Side-chain changes in a nanobody modelled against a Rhodococcus iron-sulfur protein

The target was a 2Fe-2S iron-sulfur cluster-binding protein from Rhodococcus.

Target sequence: MTIINYMAQDGSNHSVRLSDGESLMRGALRAGVPGMVAECGGDLTCGTCHVYISEDWLDRAGTRTGDEEELLDLMEDVRNVSRLACQITVRDDMEGLTVVVANNE

Starting nanobody, numbered sequentially along the chain: QVQLQESGGGLVQAGGSLRLSCAASGRTFSITIMGWFRQAPGTEREFVAAILKSVGVTYYADSVKGRFTISIDKAKNTVYLQMNSLKPEDTAVYYCAALEEGNRSDDYDYWGQGTQVTVSS

Folding the sequences together gives this model.
């Protein structure tokens, strides 16, 4: 079980306990985090689970897959730290990680 | 422990501009997000703007988009709120808030004392 902090665009912070193997998208959806739209449910056919992560965490969050990269290239407001939350599986070394939910509306 | 000190509030006419500052002191190395909230009499505190410190990603309440700009001087651990095209409804006490890495609750970890902004018609 790992605590992840989701910062929503409305300024609310949501501390959510995730199970091993759960994606950051699923944790946010289960907790009702505003802005985690996830229209496609993690199928990489939408970009509505977009989050920003701290630069210090880029190496530990894994790298974008080719499909993830292609989808991000079609989106607006993408930064070096942009990820699709459905592609990040929680690990116990992520305890207390904060991600910012992008504008997915 | 982190302390946040706001400054720059005051009285300004509608259509005018004001710049708020929030200086963070103490053990600031673990701060991940800094932001601004505001509260008018008889209302709940509402979000204004925030910035992800490490990379400078910004986000705003809809009511201030296009008018307010948040920025940070990382060397000074100071966040600024540039407020342009001010309206009477922007009148409030503005609070600086900060979230620390490793946070385990829904609350922000640190809050300033607040600075009054009054916009006259």
């Amino acid at each position: 079980m790992t605590i992840i902090n989701y910062m929503a665009q409305d300024g609310s912070n949501h501390s959510v306990r995730l199970s091993d193997g759960e994606s950051l998208m699923r944790g946010a959806l289960r907790a009702g985090v505003p802005g985690m739209v996830a229209e496609c449910g993690g199928d990489l056919t939408c970009g509505t689970c977009h989050v920003y992560i701290s630069e210090d965490w880029l190496d530990r969050a894994g790298t974008r897959t080719g499909d993830e990269e292609e989808l991000l290239d079609l989106m607006e407001d993408v930064r070096n730290v942009s990820r699709l939350a459905c592609q990040i599986t929680v690990r116990d070394d992520m305890e207390g990680l904060t991600v910012v939910v992008a504008n997915n509306e | 422990q982190v302390q946040l000190q706001e400054s720059g509030g005051g009285l300004v006419q509608a259509g005018g501009s004001l710049r708020l500052s929030c200086a963070a002191s103490g053990r600031t190395f673990s701060i991940t997000i800094m932001g601004w909230f505001r509260q008018a009499p008889g209302t709940e505190r509402e979000f204004v703007a925030a910035i992800l410190k490490s990379v400078g990603v910004t986000y705003y309440a809809d009511s201030v988009k296009g008018r307010f700009t948040i920025s940070i001087d990382k060397a000074k651990n100071t966040v600024y709120l540039q407020m342009n095209s001010l309206k009477p409804e922007d009148t409030a006490v503005y609070y600086c808030a900060a979230l620390e890495e490793g946070n385990r609750s829904d609350d922000y970890d640190y809050w300033g004392q607040g600075t009054q902004v009054t916009v006259s018609s």

All structures and outcomes described here came from a structural model and remain plausible predictions, untested by experiment.

The first variant combined p.Ile33Val in CDR1 with p.Tyr108Trp in CDR3 and was predicted to be advantageous, becoming the incumbent. Both positions still lay against target Met7, and the larger tryptophan kept the hydrogen bond to the backbone of target Gly11 while adding packing there. Contacts in CDR2 also shifted, with binder Leu52 moving from target Val100 to Tyr52. This comparison alone could not divide the credit.

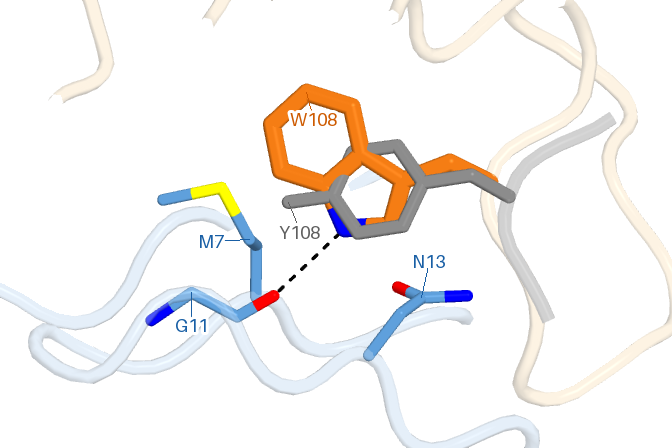
The p.Tyr108Trp change, with the old side chain in gray, the new one in orange, and target Met7, Gly11 and Asn13 in blue. In every panel, a dashed line is a polar contact in that particular model; the discussion ignores those that don't recur across predictions.

Pairing p.Leu52His in CDR2 with p.Glu101Asp in CDR3 was predicted to be severely damaging. Histidine left target Tyr52 for target Ser54 and Val100. The shorter aspartate still hydrogen-bonded to target Trp57 and Thr98 but no longer reached target Ser54 or Leu97. Either change, or both, could have been responsible.

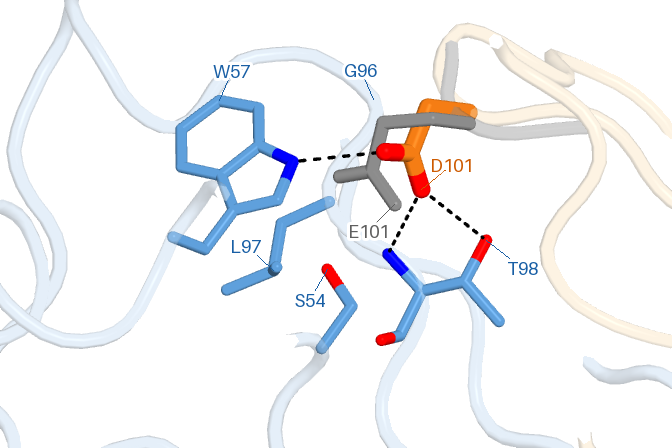
The p.Glu101Asp change beside target Ser54, Trp57, Leu97 and Thr98.

The CDR3 changes p.Glu101Pro and p.Arg104Leu together also gave a damaging prediction. Proline rested against target Trp57 without the glutamate's hydrogen bonds, while leucine exchanged the arginine's salt bridge with target Glu95 for contact with target Ile3. Nonpolar contact apparently did not repay the lost polar interactions.

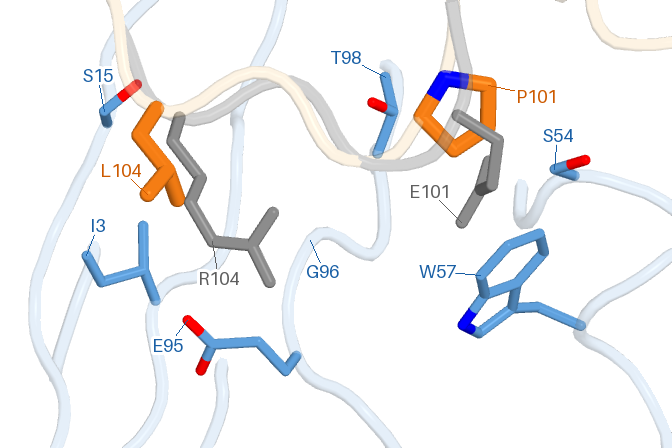
The p.Glu101Pro and p.Arg104Leu changes with target Ile3, Ser54, Trp57, Glu95 and Thr98.

In CDR2, p.Val57Gln alone was predicted to be severely damaging. Valine had packed against target Tyr52 and Arg79; glutamine kept the tyrosine contact but met the arginine through a hydrogen bond. Binder Val55 also lost its packing against that arginine, binder Tyr59 its bond to the backbone of target Val101, and binder Trp108 its packing against target Gly11. A longer, polar side chain may therefore have unsettled the wider interface.

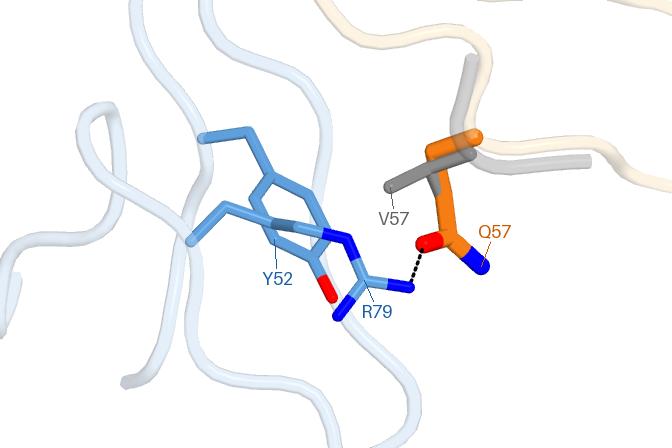
The p.Val57Gln change beside target Tyr52 and Arg79.

The CDR3 change p.Ser105Gly was predicted to be tolerated, with no clear gain, so the incumbent stood. The hydrogen bonds to target Asn13 and Ser15 came from this residue's backbone and survived removal of the side chain.

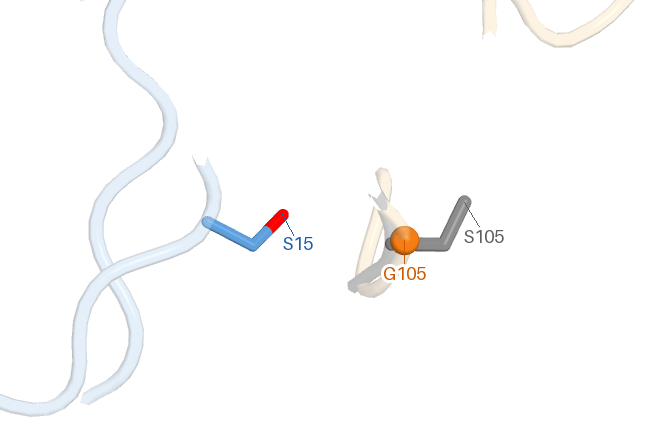
The p.Ser105Gly change next to target Ser15.

The reversion p.Val33Ile was predicted to be damaging. Either residue touched target Met7, but with isoleucine, binder Leu52 returned from target Tyr52 to Val100, and binder Ser54 and Val55 lost their packing against target Glu55 and Arg79, respectively. Because binder Trp108 was retained, this variant isolated a benefit of valine, whose smaller size perhaps let CDR2 seat more favorably.

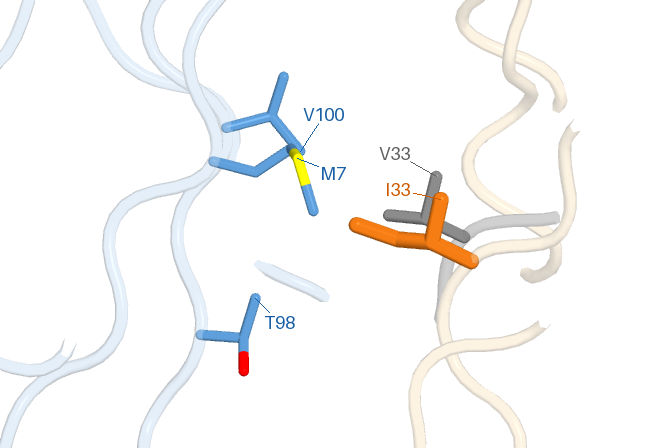
The p.Val33Ile change with target Met7, Thr98 and Val100.

Lengthening a CDR3 acid through p.Asp107Glu was predicted to be tolerated, and the incumbent was kept. Both side chains only grazed target Asn13, consistent with a peripheral position.

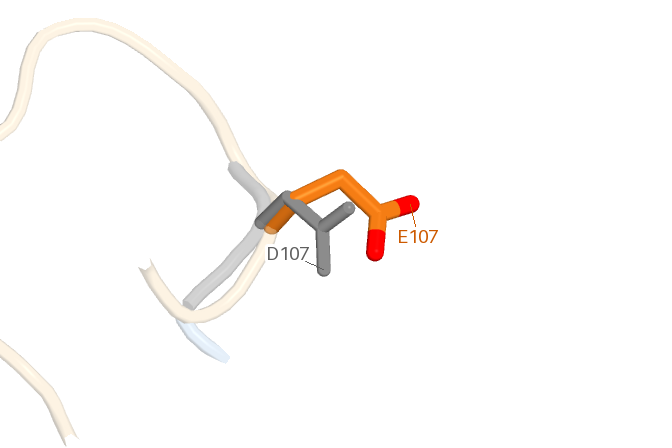
The p.Asp107Glu change, with no target residue near enough to be drawn.

A damaging prediction followed for p.Glu101Val. Like proline, valine merely leaned on target Trp57, giving up the hydrogen bonds to target Ser54, Trp57 and the Thr98 backbone, as well as packing against Leu97. Made alone, this change suggested that the site needed the reach and polar tip of glutamate.

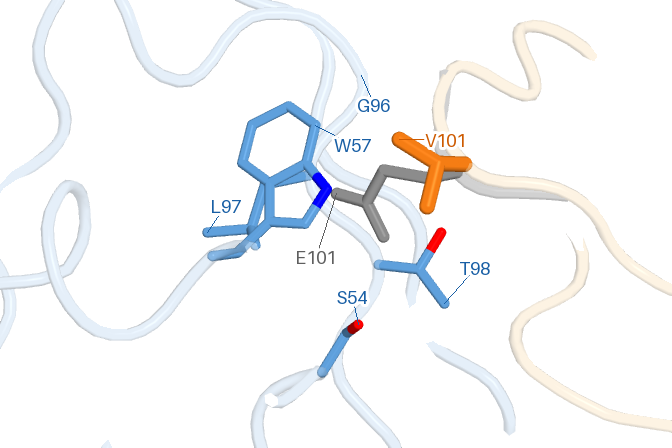
The p.Glu101Val change among target Ser54, Trp57, Leu97 and Thr98.

The p.Ser105Asn variant was predicted to be tolerated but was not carried forward. As with glycine, the backbone bonds to target Asn13 and Ser15 persisted, so the identity of the side chain seemed to matter little.

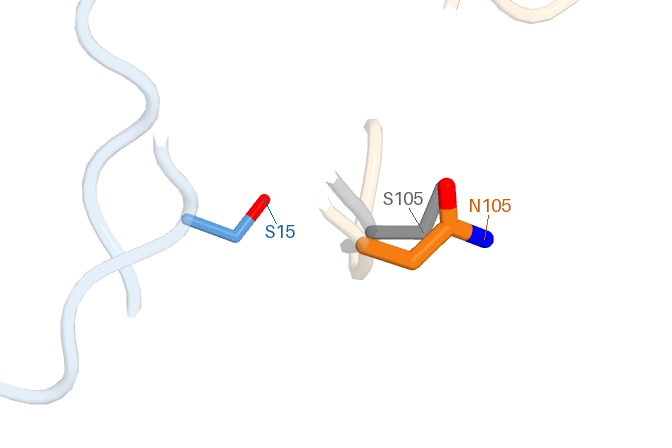
The p.Ser105Asn change next to target Ser15.

Also tolerated in the prediction was p.Val57Ile, which left the incumbent in place. Isoleucine preserved the packing against target Tyr52 and Arg79, and binder Leu52 gained contact with target Val100. Set beside the glutamine result, this implied room for a slightly larger residue that remained branched and nonpolar.

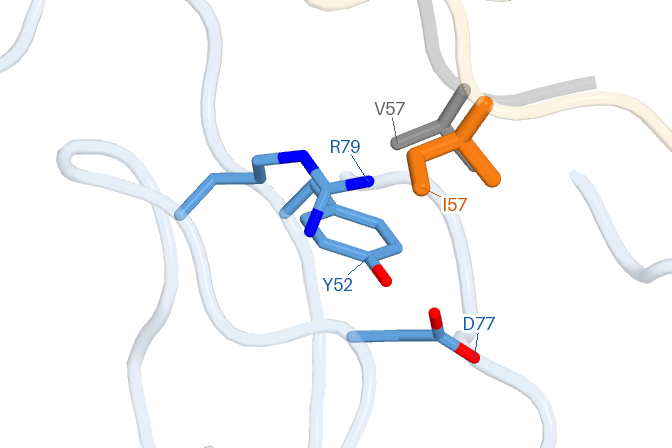
The p.Val57Ile change with target Tyr52, Asp77 and Arg79.

In CDR1, p.Thr32Ile was predicted to be advantageous and entered the incumbent. Threonine had scarcely reached target Ser54 and Thr98, whereas isoleucine packed against Thr98. The larger hydrocarbon side chain probably filled space that had been left open.

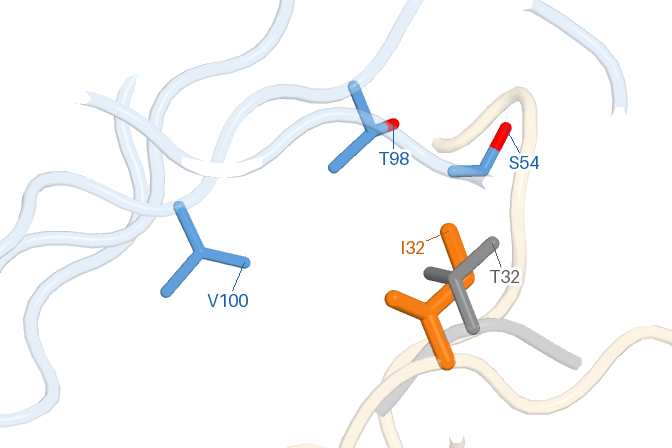
The p.Thr32Ile change near target Ser54, Thr98 and Val100.

The CDR3 change p.Leu99Arg was predicted to be severely damaging. Leucine had lain against target Met7 and Asn13; arginine kept Asn13 but abandoned Met7 for Asn5. Binder Ser105 lost its backbone bond to target Asn13, although binder Asp106 gained a bond to target Ser15. A long, charged side chain seemed poorly suited to the nonpolar surface around the methionine.

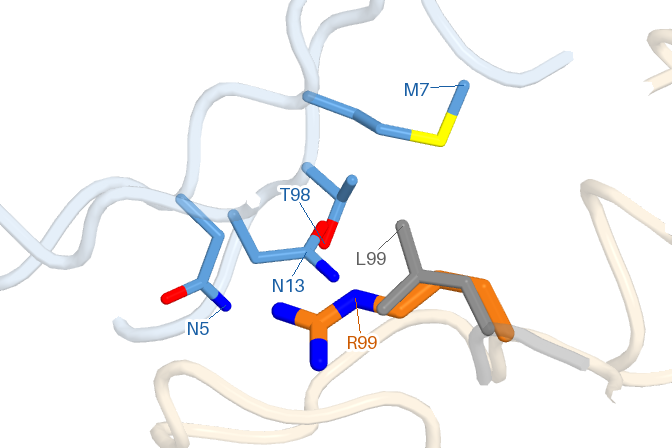
The p.Leu99Arg change among target Asn5, Met7, Asn13 and Thr98.

Together, p.Tyr59Leu in CDR2 and p.Leu99Thr in CDR3 were predicted to be damaging. Leucine at position 59 still touched target Gln9 and Val100 but lost target Met7 and, having no hydroxyl, the bond to the backbone of target Val101. Threonine at position 99 retained target Met7 but not Asn13. Both smaller residues gave up contacts, and their effects could not be separated.

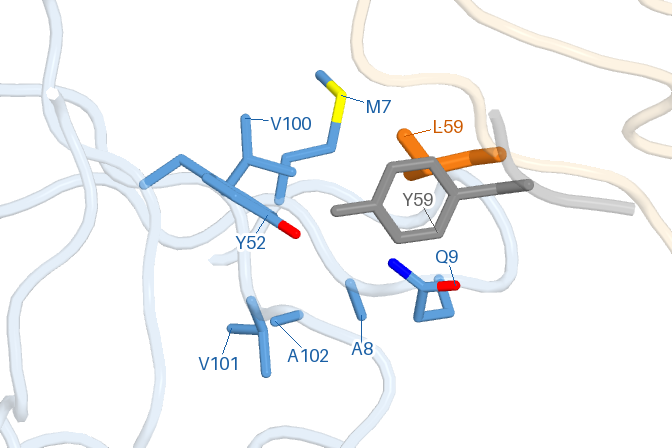
The p.Tyr59Leu change with target Met7, Gln9, Val100 and Val101.

Introducing a charge in CDR3 with p.Asn103Asp was predicted to be tolerated. In the incumbent's model, asparagine only brushed target Asn5, Asn13 and Ser15. The aspartate formed a hydrogen bond from its backbone to Asn5, but this brought no clear benefit and the change was not retained.

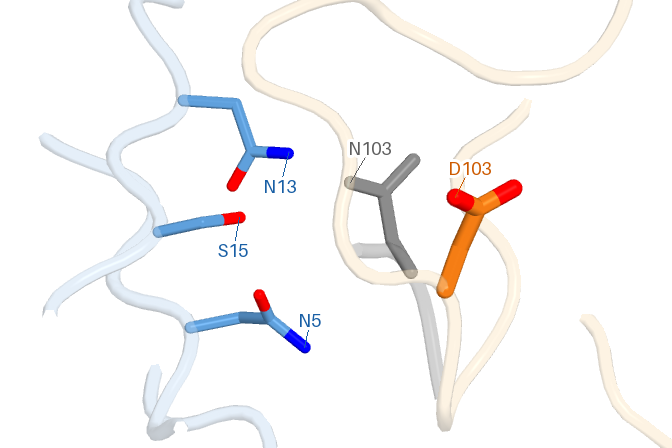
The p.Asn103Asp change beside target Asn5, Asn13 and Ser15.

The reversion p.Ile32Thr, combined with p.Asp106Tyr in CDR3, was predicted to be damaging. Position 32 lost its packing against target Thr98, while tyrosine forfeited the aspartate's bond to the backbone of target Ser15 and made only glancing contact with Asn13 and Ser15. Since the reversion undid an earlier gain, the cost of the tyrosine itself remained uncertain.

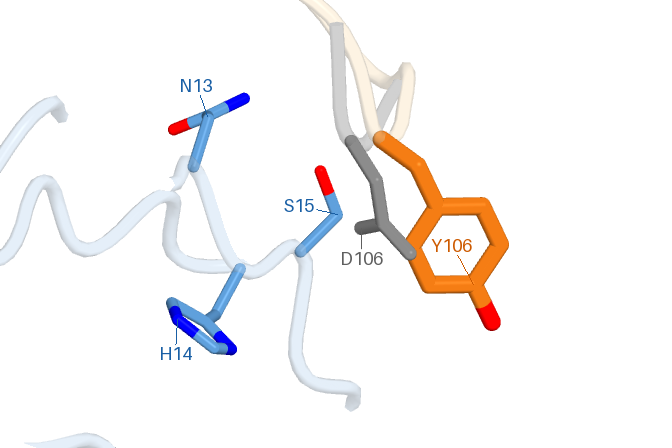
The p.Asp106Tyr change near target Asn13, His14 and Ser15.

The CDR3 change p.Gly102Tyr was predicted to be advantageous and was adopted. Glycine had offered a main-chain hydrogen bond to the backbone of target Gly96; tyrosine instead packed against target Gly96 and Leu97 and hydrogen-bonded to target Trp57. Nearby, binder Glu100 gained a backbone bond to target Thr98 and binder Glu101 settled against target Ser54 and Asp56, while binder Leu99 lost contact with target Asn13. The gain plausibly reflected both the added ring and an adjustment of the loop.

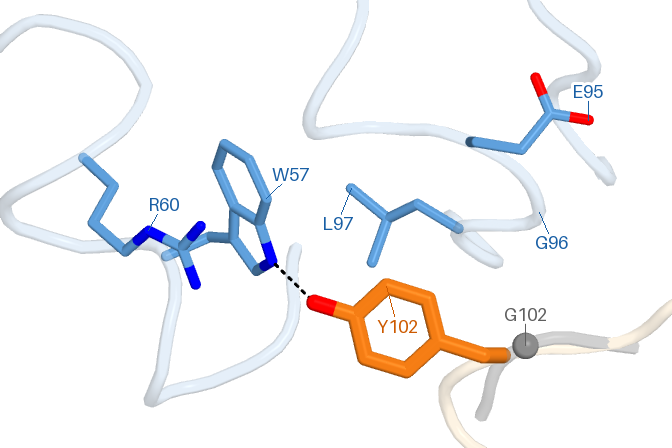
The p.Gly102Tyr change with target Trp57, Arg60, Glu95, Gly96 and Leu97.

This variant was the best overall, carrying p.Thr32Ile, p.Ile33Val, p.Gly102Tyr and p.Tyr108Trp. It was predicted to be strongly advantageous relative to the starting nanobody, and its interface was modelled with confidence.

Final sequence: QVQLQESGGGLVQAGGSLRLSCAASGRTFSIIVMGWFRQAPGTEREFVAAILKSVGVTYYADSVKGRFTISIDKAKNTVYLQMNSLKPEDTAVYYCAALEEYNRSDDWDYWGQGTQVTVSS

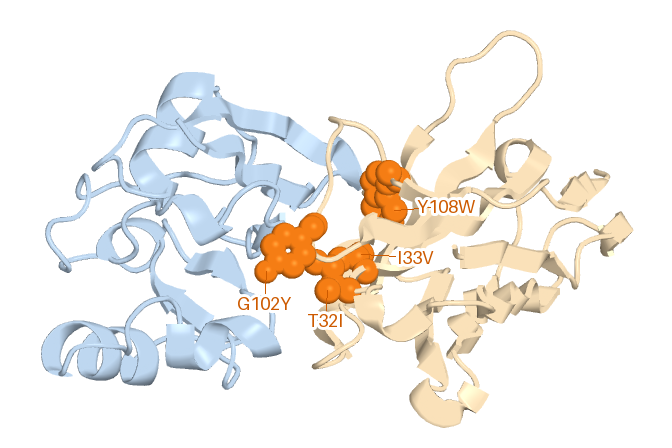
The final complex, with the target in pale blue, the binder in pale orange and the side chains that differ from the start as orange spheres.

Overall, the predictions favored a binder that covered target Met7 with nonpolar and aromatic side chains: Val33 in preference to isoleucine, together with Leu99, Tyr59 and Trp108. The two aromatic residues also hydrogen-bonded to the target backbone, although neither position was changed alone. Against target Tyr52 and Arg79, valine or isoleucine suited binder position 57, with Leu52 alongside, and against target Thr98, isoleucine suited position 32.

In CDR3, the predictions favored glutamate at position 101, reaching target Ser54, and tyrosine at position 102, bonded to target Trp57 and covering Gly96 and Leu97. Binder positions 103, 105 and 107, whose contacts were light or made through the backbone, accepted the alternatives tried. The changes most clearly to avoid were polar glutamine at 57, charged arginine at 99 and a short nonpolar residue at 101, each of which replaced chemistry that appeared to match the opposing target surface.